# Mutating a minibinder against a bacterial PF11578 family protein

The starting design is an 89-residue helical minibinder that lays its third helix across the strands and a neighbouring helix of its target, a bacterial PF11578 family protein.

Target sequence: MQEKQILESTRETNIETEYLMSMQVPGAGAPHLIDSSLRIHRAGLDGRVHGPKISGTIVQPTADWLRICPDGTMRVDARITIVTNDDAVIYASYNGIIRMSRGNFERMSGGETLTAKDMYFVIAPTFQTGNEKYLWLNQLQAVGKVSAIKGGEAGYVVYDLYAIR

Starting binder: MSPELRAHLEEFRARLKYILDEAERVEASPDPGSDEAKARREELRKQMEELRDAIYAVIQAAGGKGTYELQQLLFIVVVLIGLFFYSPN

Computed backbone of the complex, before any changes:
């Protein structure tokens, strides 16, 4: 009987990151409740973007189609409209996964601000723009992690975004 | 929100607190893996699902109007069903 040989991984690739920007996305009141597992959260006013090459505001339309899985995992499906301080319009689209312990979820629900160490909250943004200064955004895949989240009426989320290089 | 919706909200909050307090008591019991403890956890899971459905029904009956706190409570209940009681087969 001949032995079966398993192909071994070579792992000849590496992932590097470069900081792009941080986004602060405030909430806007009551979501649109589709059913108990799907809700649409609109962004509030005065969302901000700041980074070495980009600064601006988050404008409408901006929303997250948030799904709650049976195991308590939440799935982000968001679209963000950004207007830069120099008047470029940038579309961002991302999916993501939110997972936290029961205790940390209860802390957030009670109004505490959580940070990256308190949860798994990771997103995968891509961008689209026709503005010549920002065409380089069309050519990259980003990842992001939440650096702060606060629940409730004054709630918001802050993402730190990185280009995969 | 209306006084009727506020009364519902307070009822639902009390039901959630009761269920969570009971679930914690079962986890802290001398034998949380016993058949009795498992049966109690399953009962509490069903009570959470009933609470979820009751909150949703009240929101729907109001047409979503004035229901922000109820929608936040629904979110909490739905997530906690998963985080607290989920048992994959």
């Amino acid at each position: 009987m001949q032995e079966k040989q398993i192909l071994e991984s070579t792992r000849e690739t590496n992932i590097e990151t470069e900081y792009l920007m941080s986004m602060q996305v405030p909430g806007a009141g009551a979501p649109h409740l589709i059913d108990s597992s799907l809700r649409i959260h609109r962004a509030g006013l005065d969302g901000r973007v700041h980074g070495p090459k980009i600064s601006g505001t988050i404008v409408q339309p901006t929303a997250d189609w948030l799904r709650i899985c049976p195991d308590g995992t939440m799935r982000v499906d968001a679209r963000i409209t950004i207007v830069t301080n120099d008047d470029a319009v940038i579309y961002a689209s991302y999916n993501g996964i939110i997972r936290m312990s029961r205790g940390n979820f209860e802390r957030m629900s009670g109004g505490e601000t959580l940070t990256a160490k308190d949860m798994y909250f990771v997103i995968a943004p891509t961008f689209q723009t026709g503005n010549e200064k920002y065409l380089w955004l069309n050519q990259l895949q980003a990842v992001g992690k939440v650096s702060a989240i606060k629940g409730g009426e004054a709630g918001y989320v802050v993402y730190d975004l990185y280009a995969i290089r | 929100m209306s006084p009727e919706l506020r009364a519902h909200l307070e009822e639902f909050r009390a039901r959630l607190k009761y269920i969570l307090d009971e679930a914690e008591r079962v986890e802290a019991s001398p034998d949380p893996g016993s058949d009795e403890a498992k049966a109690r956890r399953e009962e509490l899971r069903k009570q959470m699902e009933e609470l979820r459905d009751a909150i949703y029904a009240v929101i729907q009956a109001a047409g979503g109007k004035g229901t922000y706190e109820l929608q936040q409570l629904l979110f909490i209940v739905v997530v906690l069903i998963g985080l607290f009681f989920y048992s994959p087969n």

On binder helix 3, Phe75, Val79 and Leu83 meet a hydrophobic patch around target Ile68 and Phe105. Helix 2 helps cover target Leu33, while helix 1 offers Glu27 to target Arg102 in a salt bridge.

Every structure and every effect on binding here is computed, not measured. Each mutant is compared with the parent, the best design so far, and its mutations carry forward only if it does better.

## Tyrosine 56 to alanine

Problem: Is this mutation predicted to be favourable or unfavourable for binding?

Solution: Unfavourable. Tyr56 on helix 2 rests against target Leu33 and Asp35, whereas alanine makes no lasting contact. The ring probably supplies packing that a methyl group cannot.

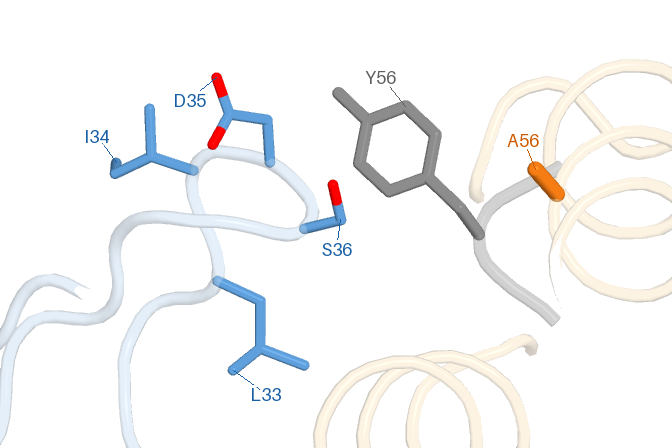
Tyrosine 56 to alanine beside target Leu33 and Asp35, with the old side chain gray, the new one orange and target residues blue. Dashes in these pictures mark polar contacts in a single prediction; a bond that most other predictions lack is treated as absent in the text.

## Valine 79 to glutamine, leucine 83 to histidine

Problem: Is predicted binding gained or reduced with this pair?

Solution: Greatly reduced, and the binder has no reliable placement. In the parent, Val79 touches target Ile68 and Phe105, and Leu83 touches target Gly72, Arg102 and Phe105. Burying polar groups here is probably costly, though either mutation could be responsible.

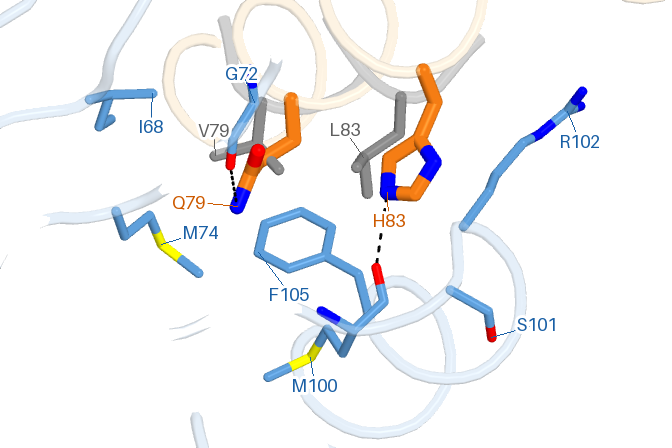
Valine 79 to glutamine and leucine 83 to histidine near target Ile68, Arg102 and Phe105.

## Arginine 52 to phenylalanine, phenylalanine 75 to tyrosine

Problem: Rate the expected effect of these mutations: helps, hurts, or neutral?

Solution: Hurts badly. Arg52 normally lies against target Ser36, and Phe75 among target Arg39, Ile68, Met74 and Phe105. The mutant yields no dependable complex, so the effect of replacing arginine cannot be separated from that of adding a hydroxyl.

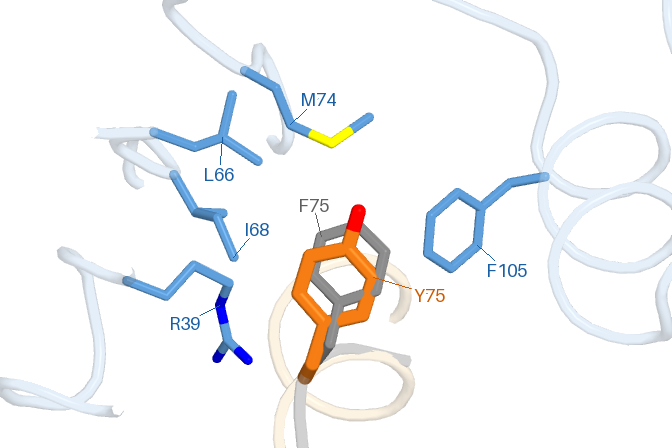
Phenylalanine 75 to tyrosine among target Arg39, Ile68, Met74 and Phe105.

## Phenylalanine 75 to leucine, phenylalanine 84 to glutamate

Problem: Predict how this pair affects complex formation.

Solution: It is predicted to be about unaffected. Leu75 keeps the ring's contacts except target Met74, Glu84 adds a salt bridge to target Arg102, and binder Leu80 shifts from target Phe105 to Arg102. Gains and losses may cancel.

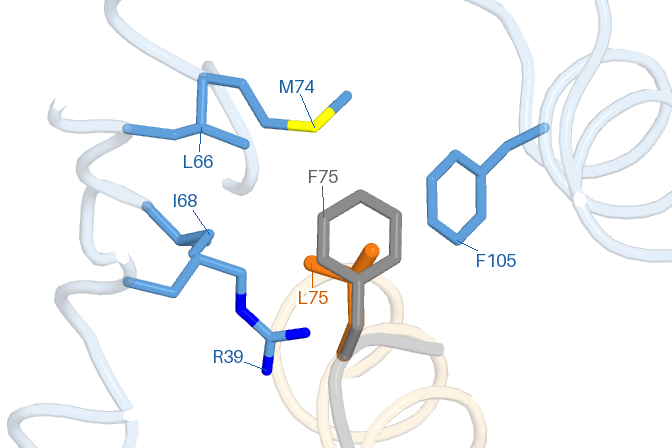
Phenylalanine 75 to leucine beside target Arg39, Ile68 and Phe105.

## Glutamine 71 to methionine

Problem: Does predicted binding survive this mutation intact?

Solution: Yes, and it improves. Gln71, early in helix 3, leans on target Leu33. Met71 reaches target Pro31 and hydrogen-bonds through its backbone to target Arg39, while binder Tyr68 also picks up that proline. A flexible nonpolar chain plausibly suits this loop better, and Met71 joins the parent.

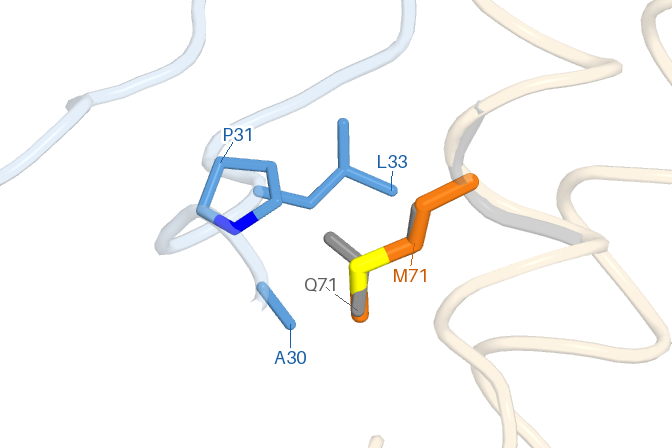
Glutamine 71 to methionine near target Ala30, Pro31 and Leu33.

## Glutamate 24 to tyrosine

Problem: State whether this mutation is favourable or unfavourable for modelled binding.

Solution: Neither; it looks neutral. Glu24 on helix 1 sits near the like charge of target Glu106, whereas tyrosine packs against that residue and hydrogen-bonds to it. The contacts do not explain why this brings no gain.

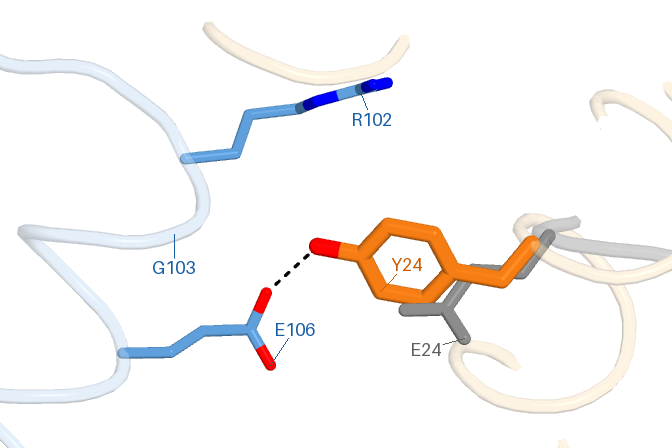
Glutamate 24 to tyrosine near target Arg102 and Glu106.

## Valine 79 to alanine, tyrosine 86 to phenylalanine

Problem: Is binding expected to be gained or reduced with these mutations?

Solution: Sharply reduced, leaving no trustworthy binding arrangement. The parent's Val79 nestles against target Ile68, Met74 and Phe105, while Tyr86 only grazes target Pro70 and Asp71. A cavity at position 79 is the likelier cause, although the pair does not isolate it.

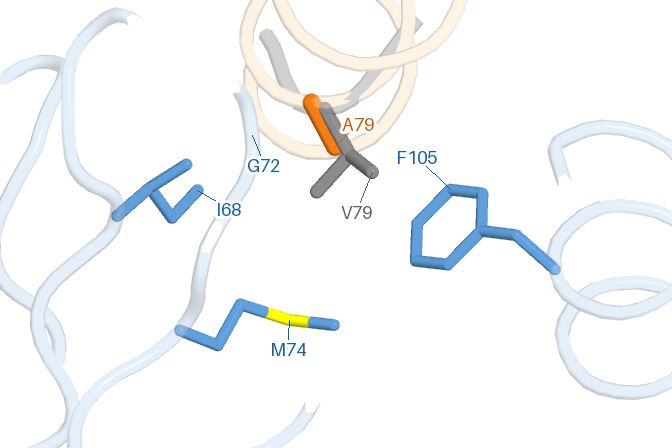
Valine 79 to alanine among target Ile68, Met74 and Phe105.

## Glutamate 24 to tyrosine, valine 78 to threonine

Problem: Does this combination help, hurt, or leave predicted binding alone?

Solution: It helps, and both mutations are kept. Tyr24 again bonds to target Glu106, and Thr78 retains valine's contact with target Ile68 but not Ser36. Since Tyr24 alone is neutral, Thr78 appears to make the difference, by itself or with the tyrosine. A similarly sized but more polar group may suit this spot.

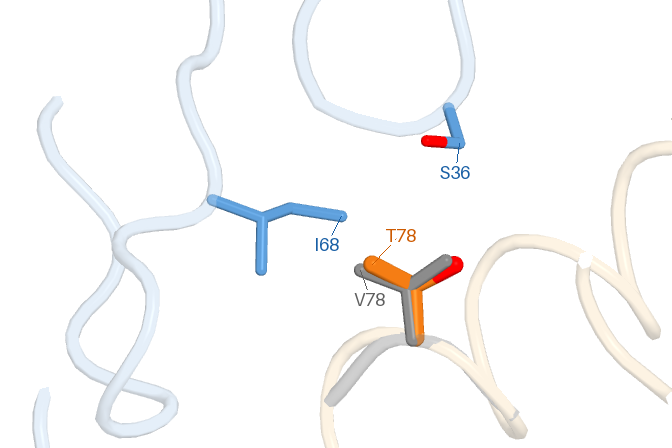
Valine 78 to threonine beside target Ser36 and Ile68.

## Threonine 78 to leucine, phenylalanine 84 to glutamate

Problem: Predict the outcome of these mutations for complex formation.

Solution: It is predicted to be strongly disfavoured. Leu78 touches target Ser36 as well as Ile68, and Glu84 pairs with target Arg102. However, binder Arg52 and Leu74 lose target Ser36, and Met71 loses target Leu33. Glu84 is tolerated in an earlier pair, which suggests that the bulkier leucine displaces its neighbours.

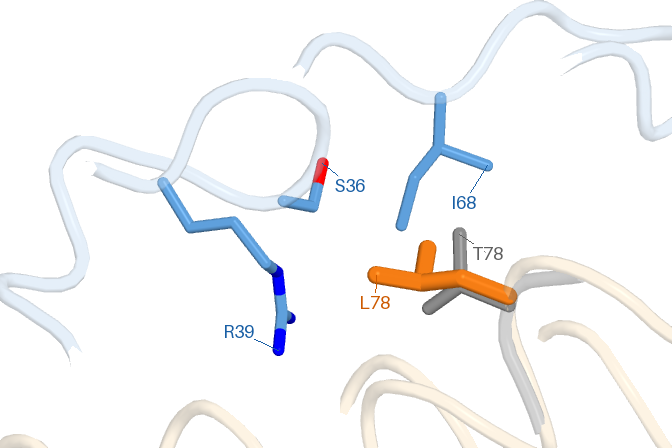
Threonine 78 to leucine near target Ser36, Arg39 and Ile68.

## Phenylalanine 75 to threonine, phenylalanine 84 to alanine

Problem: Does modelled binding survive this pair intact?

Solution: Yes, essentially intact. Thr75 trades broad hydrophobic packing for a hydrogen bond to target Arg39. Ala84 still touches target Arg102, now joined by binder Tyr24 and Leu80. These contacts may compensate, as neither ring seems essential.

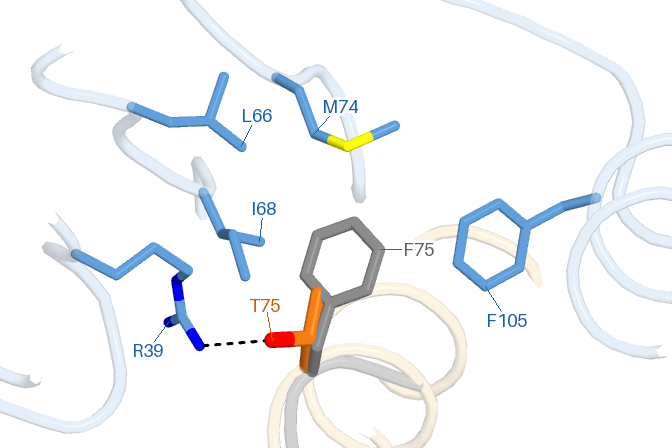
Phenylalanine 75 to threonine near target Arg39, Ile68 and Phe105.

## Glutamate 27 to aspartate, glycine 82 to aspartate

Problem: Is computed binding gained or reduced with these two aspartates?

Solution: Severely reduced, with no convincing docked position. In the parent, Glu27 forms its salt bridge to target Arg102, and Gly82 skims the target's Pro70, Asp71 and Gly72. Asp82 could crowd that turn and repel its acid, while the shorter Asp27 might miss the arginine.

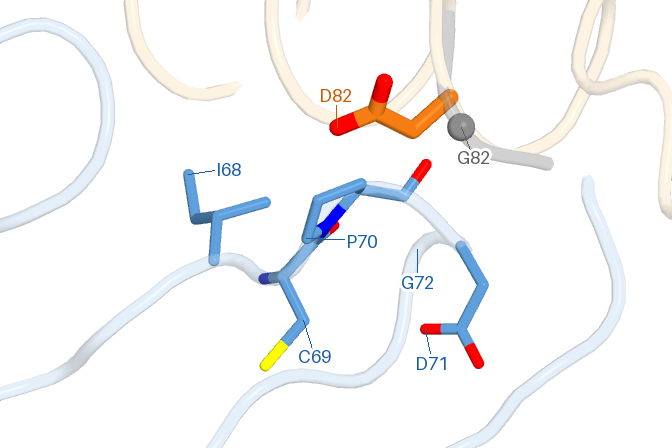
Glycine 82 to aspartate beside target Pro70, Asp71 and Gly72.

## Leucine 80 to glutamine, phenylalanine 84 to tryptophan

Problem: Rate this pair's predicted effect: helps, hurts, or neutral?

Solution: Helps, and both enter the parent. The partners stay the same, with Gln80 on target Phe105 and Trp84 on target Arg102. The larger ring may stack better against arginine, or glutamine may suit a partly exposed position; neither can be credited alone.

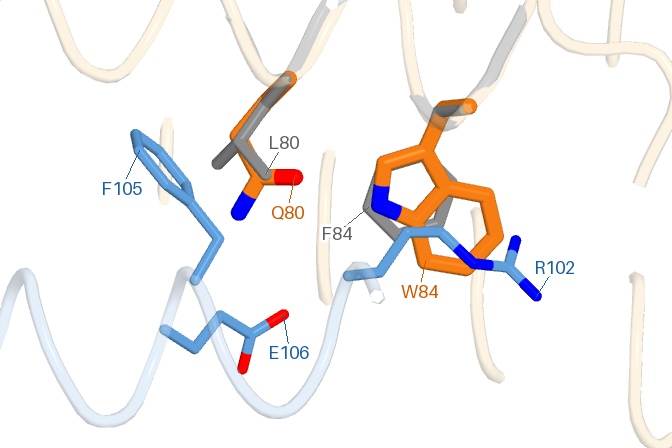
Leucine 80 to glutamine and phenylalanine 84 to tryptophan near target Arg102 and Phe105.

## Arginine 52 to leucine, isoleucine 76 to methionine

Problem: Predict what these mutations do to complex formation.

Solution: It is predicted to be disfavoured. Leu52 hardly reaches target Ser36, where arginine packs. Met76 keeps isoleucine's contacts with target Phe105 and Ser109, but binder Leu83 loses that phenylalanine. Either loss could matter.

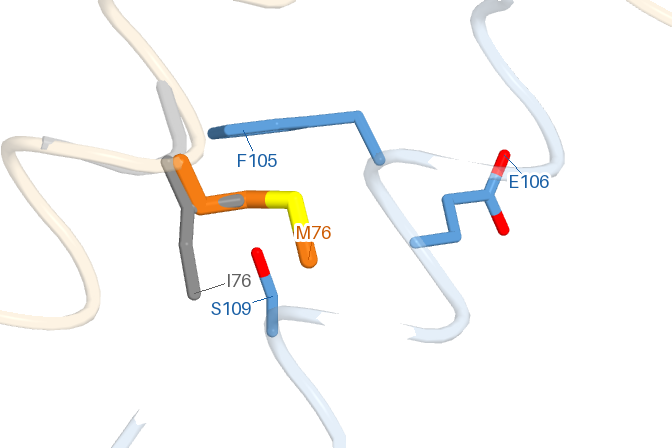
Isoleucine 76 to methionine beside target Phe105 and Ser109.

## Tryptophan 84 to aspartate

Problem: Is this mutation expected to be favourable or unfavourable for binding?

Solution: Unfavourable. Asp84 stays against target Arg102 and adds a salt bridge, yet Tyr24 loses packing with target Glu106, Ile76 loses target Phe105, and Ser87 loses its hydrogen bond to target Arg99. The charge pair apparently cannot repay these losses and that of the indole ring.

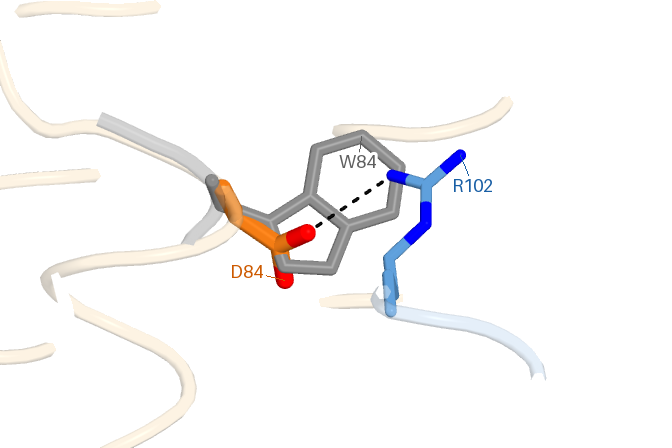
Tryptophan 84 to aspartate beside target Arg102.

## Leucine 74 to arginine

Problem: Does predicted binding come through this mutation intact?

Solution: No, it weakens greatly. Leu74 contacts target Leu33 and Ser36, but arginine keeps only the serine. Binder Arg52, Tyr56 and Met71 also lose contacts, suggesting that a long charged chain disrupts this whole cluster.

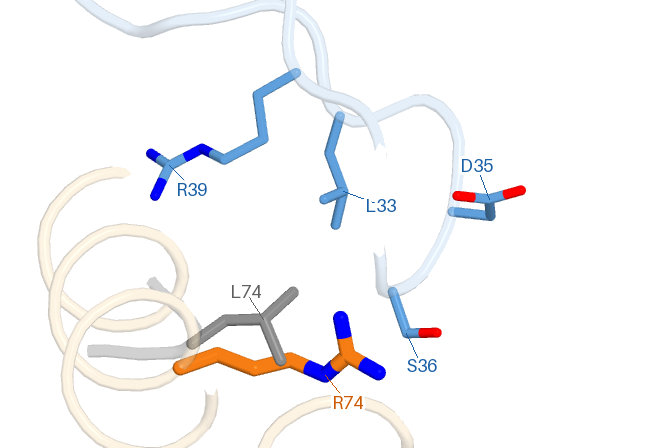
Leucine 74 to arginine near target Leu33, Ser36 and Arg39.

## Isoleucine 59 to methionine

Problem: State whether this mutation is favourable or unfavourable for predicted binding.

Solution: Unfavourable. Both side chains reach target Leu33 from helix 2. Elsewhere, binder Tyr68 loses target Gly29, and binder Arg41 nears the like-charged target Arg102. The stiffer isoleucine may seat the binder better, though the local contact gives no explanation.

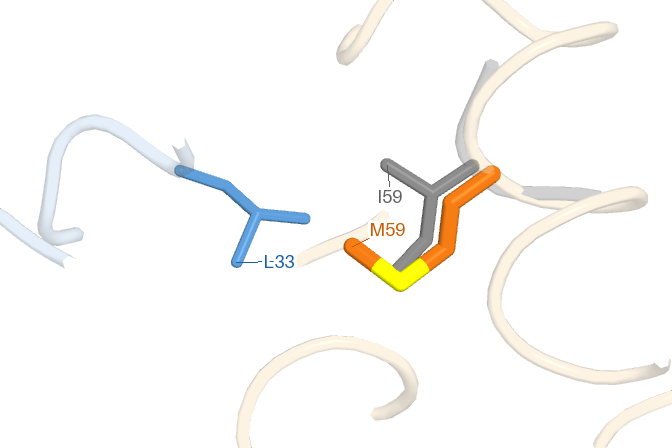
Isoleucine 59 to methionine beside target Leu33.

## Isoleucine 76 to histidine

Problem: Is modelled binding gained or reduced with this mutation?

Solution: Neither; it is about unchanged. Histidine keeps target Phe105 and Ser109 and adds target Glu106. Binder Tyr68 and Phe75 gain contacts while Leu83 loses target Phe105, so the changes may balance.

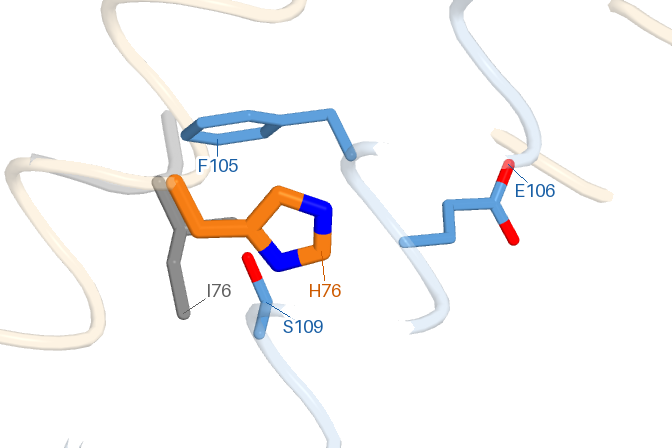
Isoleucine 76 to histidine near target Phe105, Glu106 and Ser109.

## Leucine 83 to phenylalanine

Problem: Rate this mutation's computed effect: helps, hurts, or neutral?

Solution: Neutral. The ring retains leucine's contacts with target Gly72, Arg102 and Phe105 and extends to target Arg99 and Met100. Leucine perhaps already covers the surface that matters.

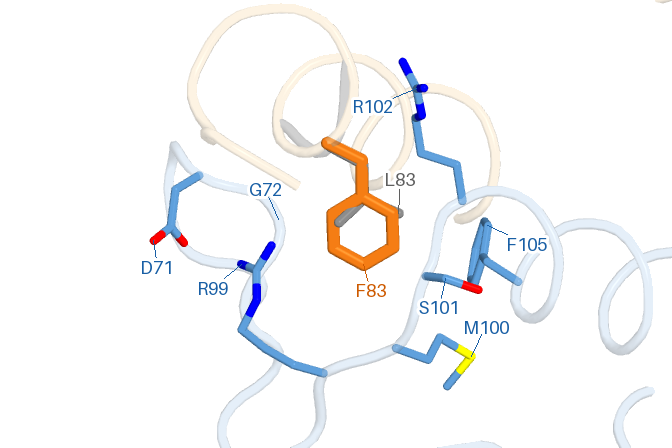
Leucine 83 to phenylalanine among target Gly72, Arg99, Met100, Arg102 and Phe105.

## The final design

The best design carries Tyr24, Met71, Thr78, Gln80 and Trp84. It has a confidently modelled interface and is predicted to bind far better than the starting design.

Final binder: MSPELRAHLEEFRARLKYILDEAYRVEASPDPGSDEAKARREELRKQMEELRDAIYAVIQAAGGKGTYELMQLLFIVTVQIGLWFYSPN

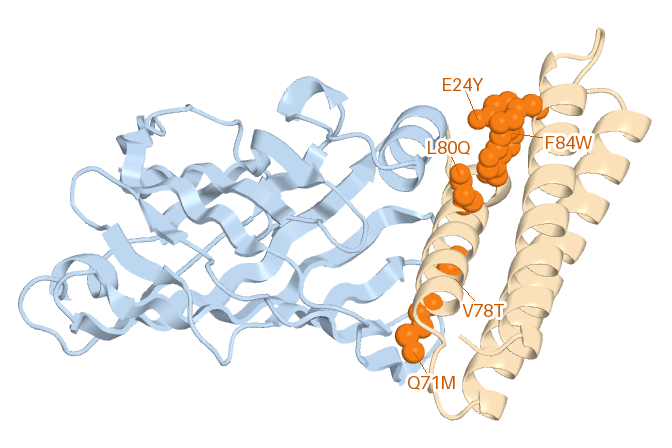
The whole final complex, with the target pale blue, the binder pale orange and side chains that differ from the start as orange spheres.

## What this target wants

The predictions favour two hydrophobic clusters. Binder Val79 and a leucine or phenylalanine at 83 cover the patch formed by target Ile68, Met74 and Phe105. Binder Tyr56, Ile59, Met71 and Leu74 surround target Leu33, with the methionine also reaching target Pro31.

Around these clusters, they favour a compact threonine at 78 together with Tyr24 facing target Glu106, and Gln80 together with Trp84 against target Arg102, which also pairs with binder Glu27. Binder positions 75 and 76 are more accommodating: leucine or threonine at 75 is tolerated alongside a mutation at 84, as is histidine alone at 76.

Single mutants argue against alanine at 56, methionine at 59, arginine at 74 and aspartate at 84. Paired mutants warn, less certainly, against polar groups at 79 and 83, shrinking 79, enlarging 78, replacing Arg52 with a hydrophobic residue, or putting an acid in place of Gly82. An added salt bridge or extra contact is not enough to improve predicted binding, especially when neighbouring packing is lost.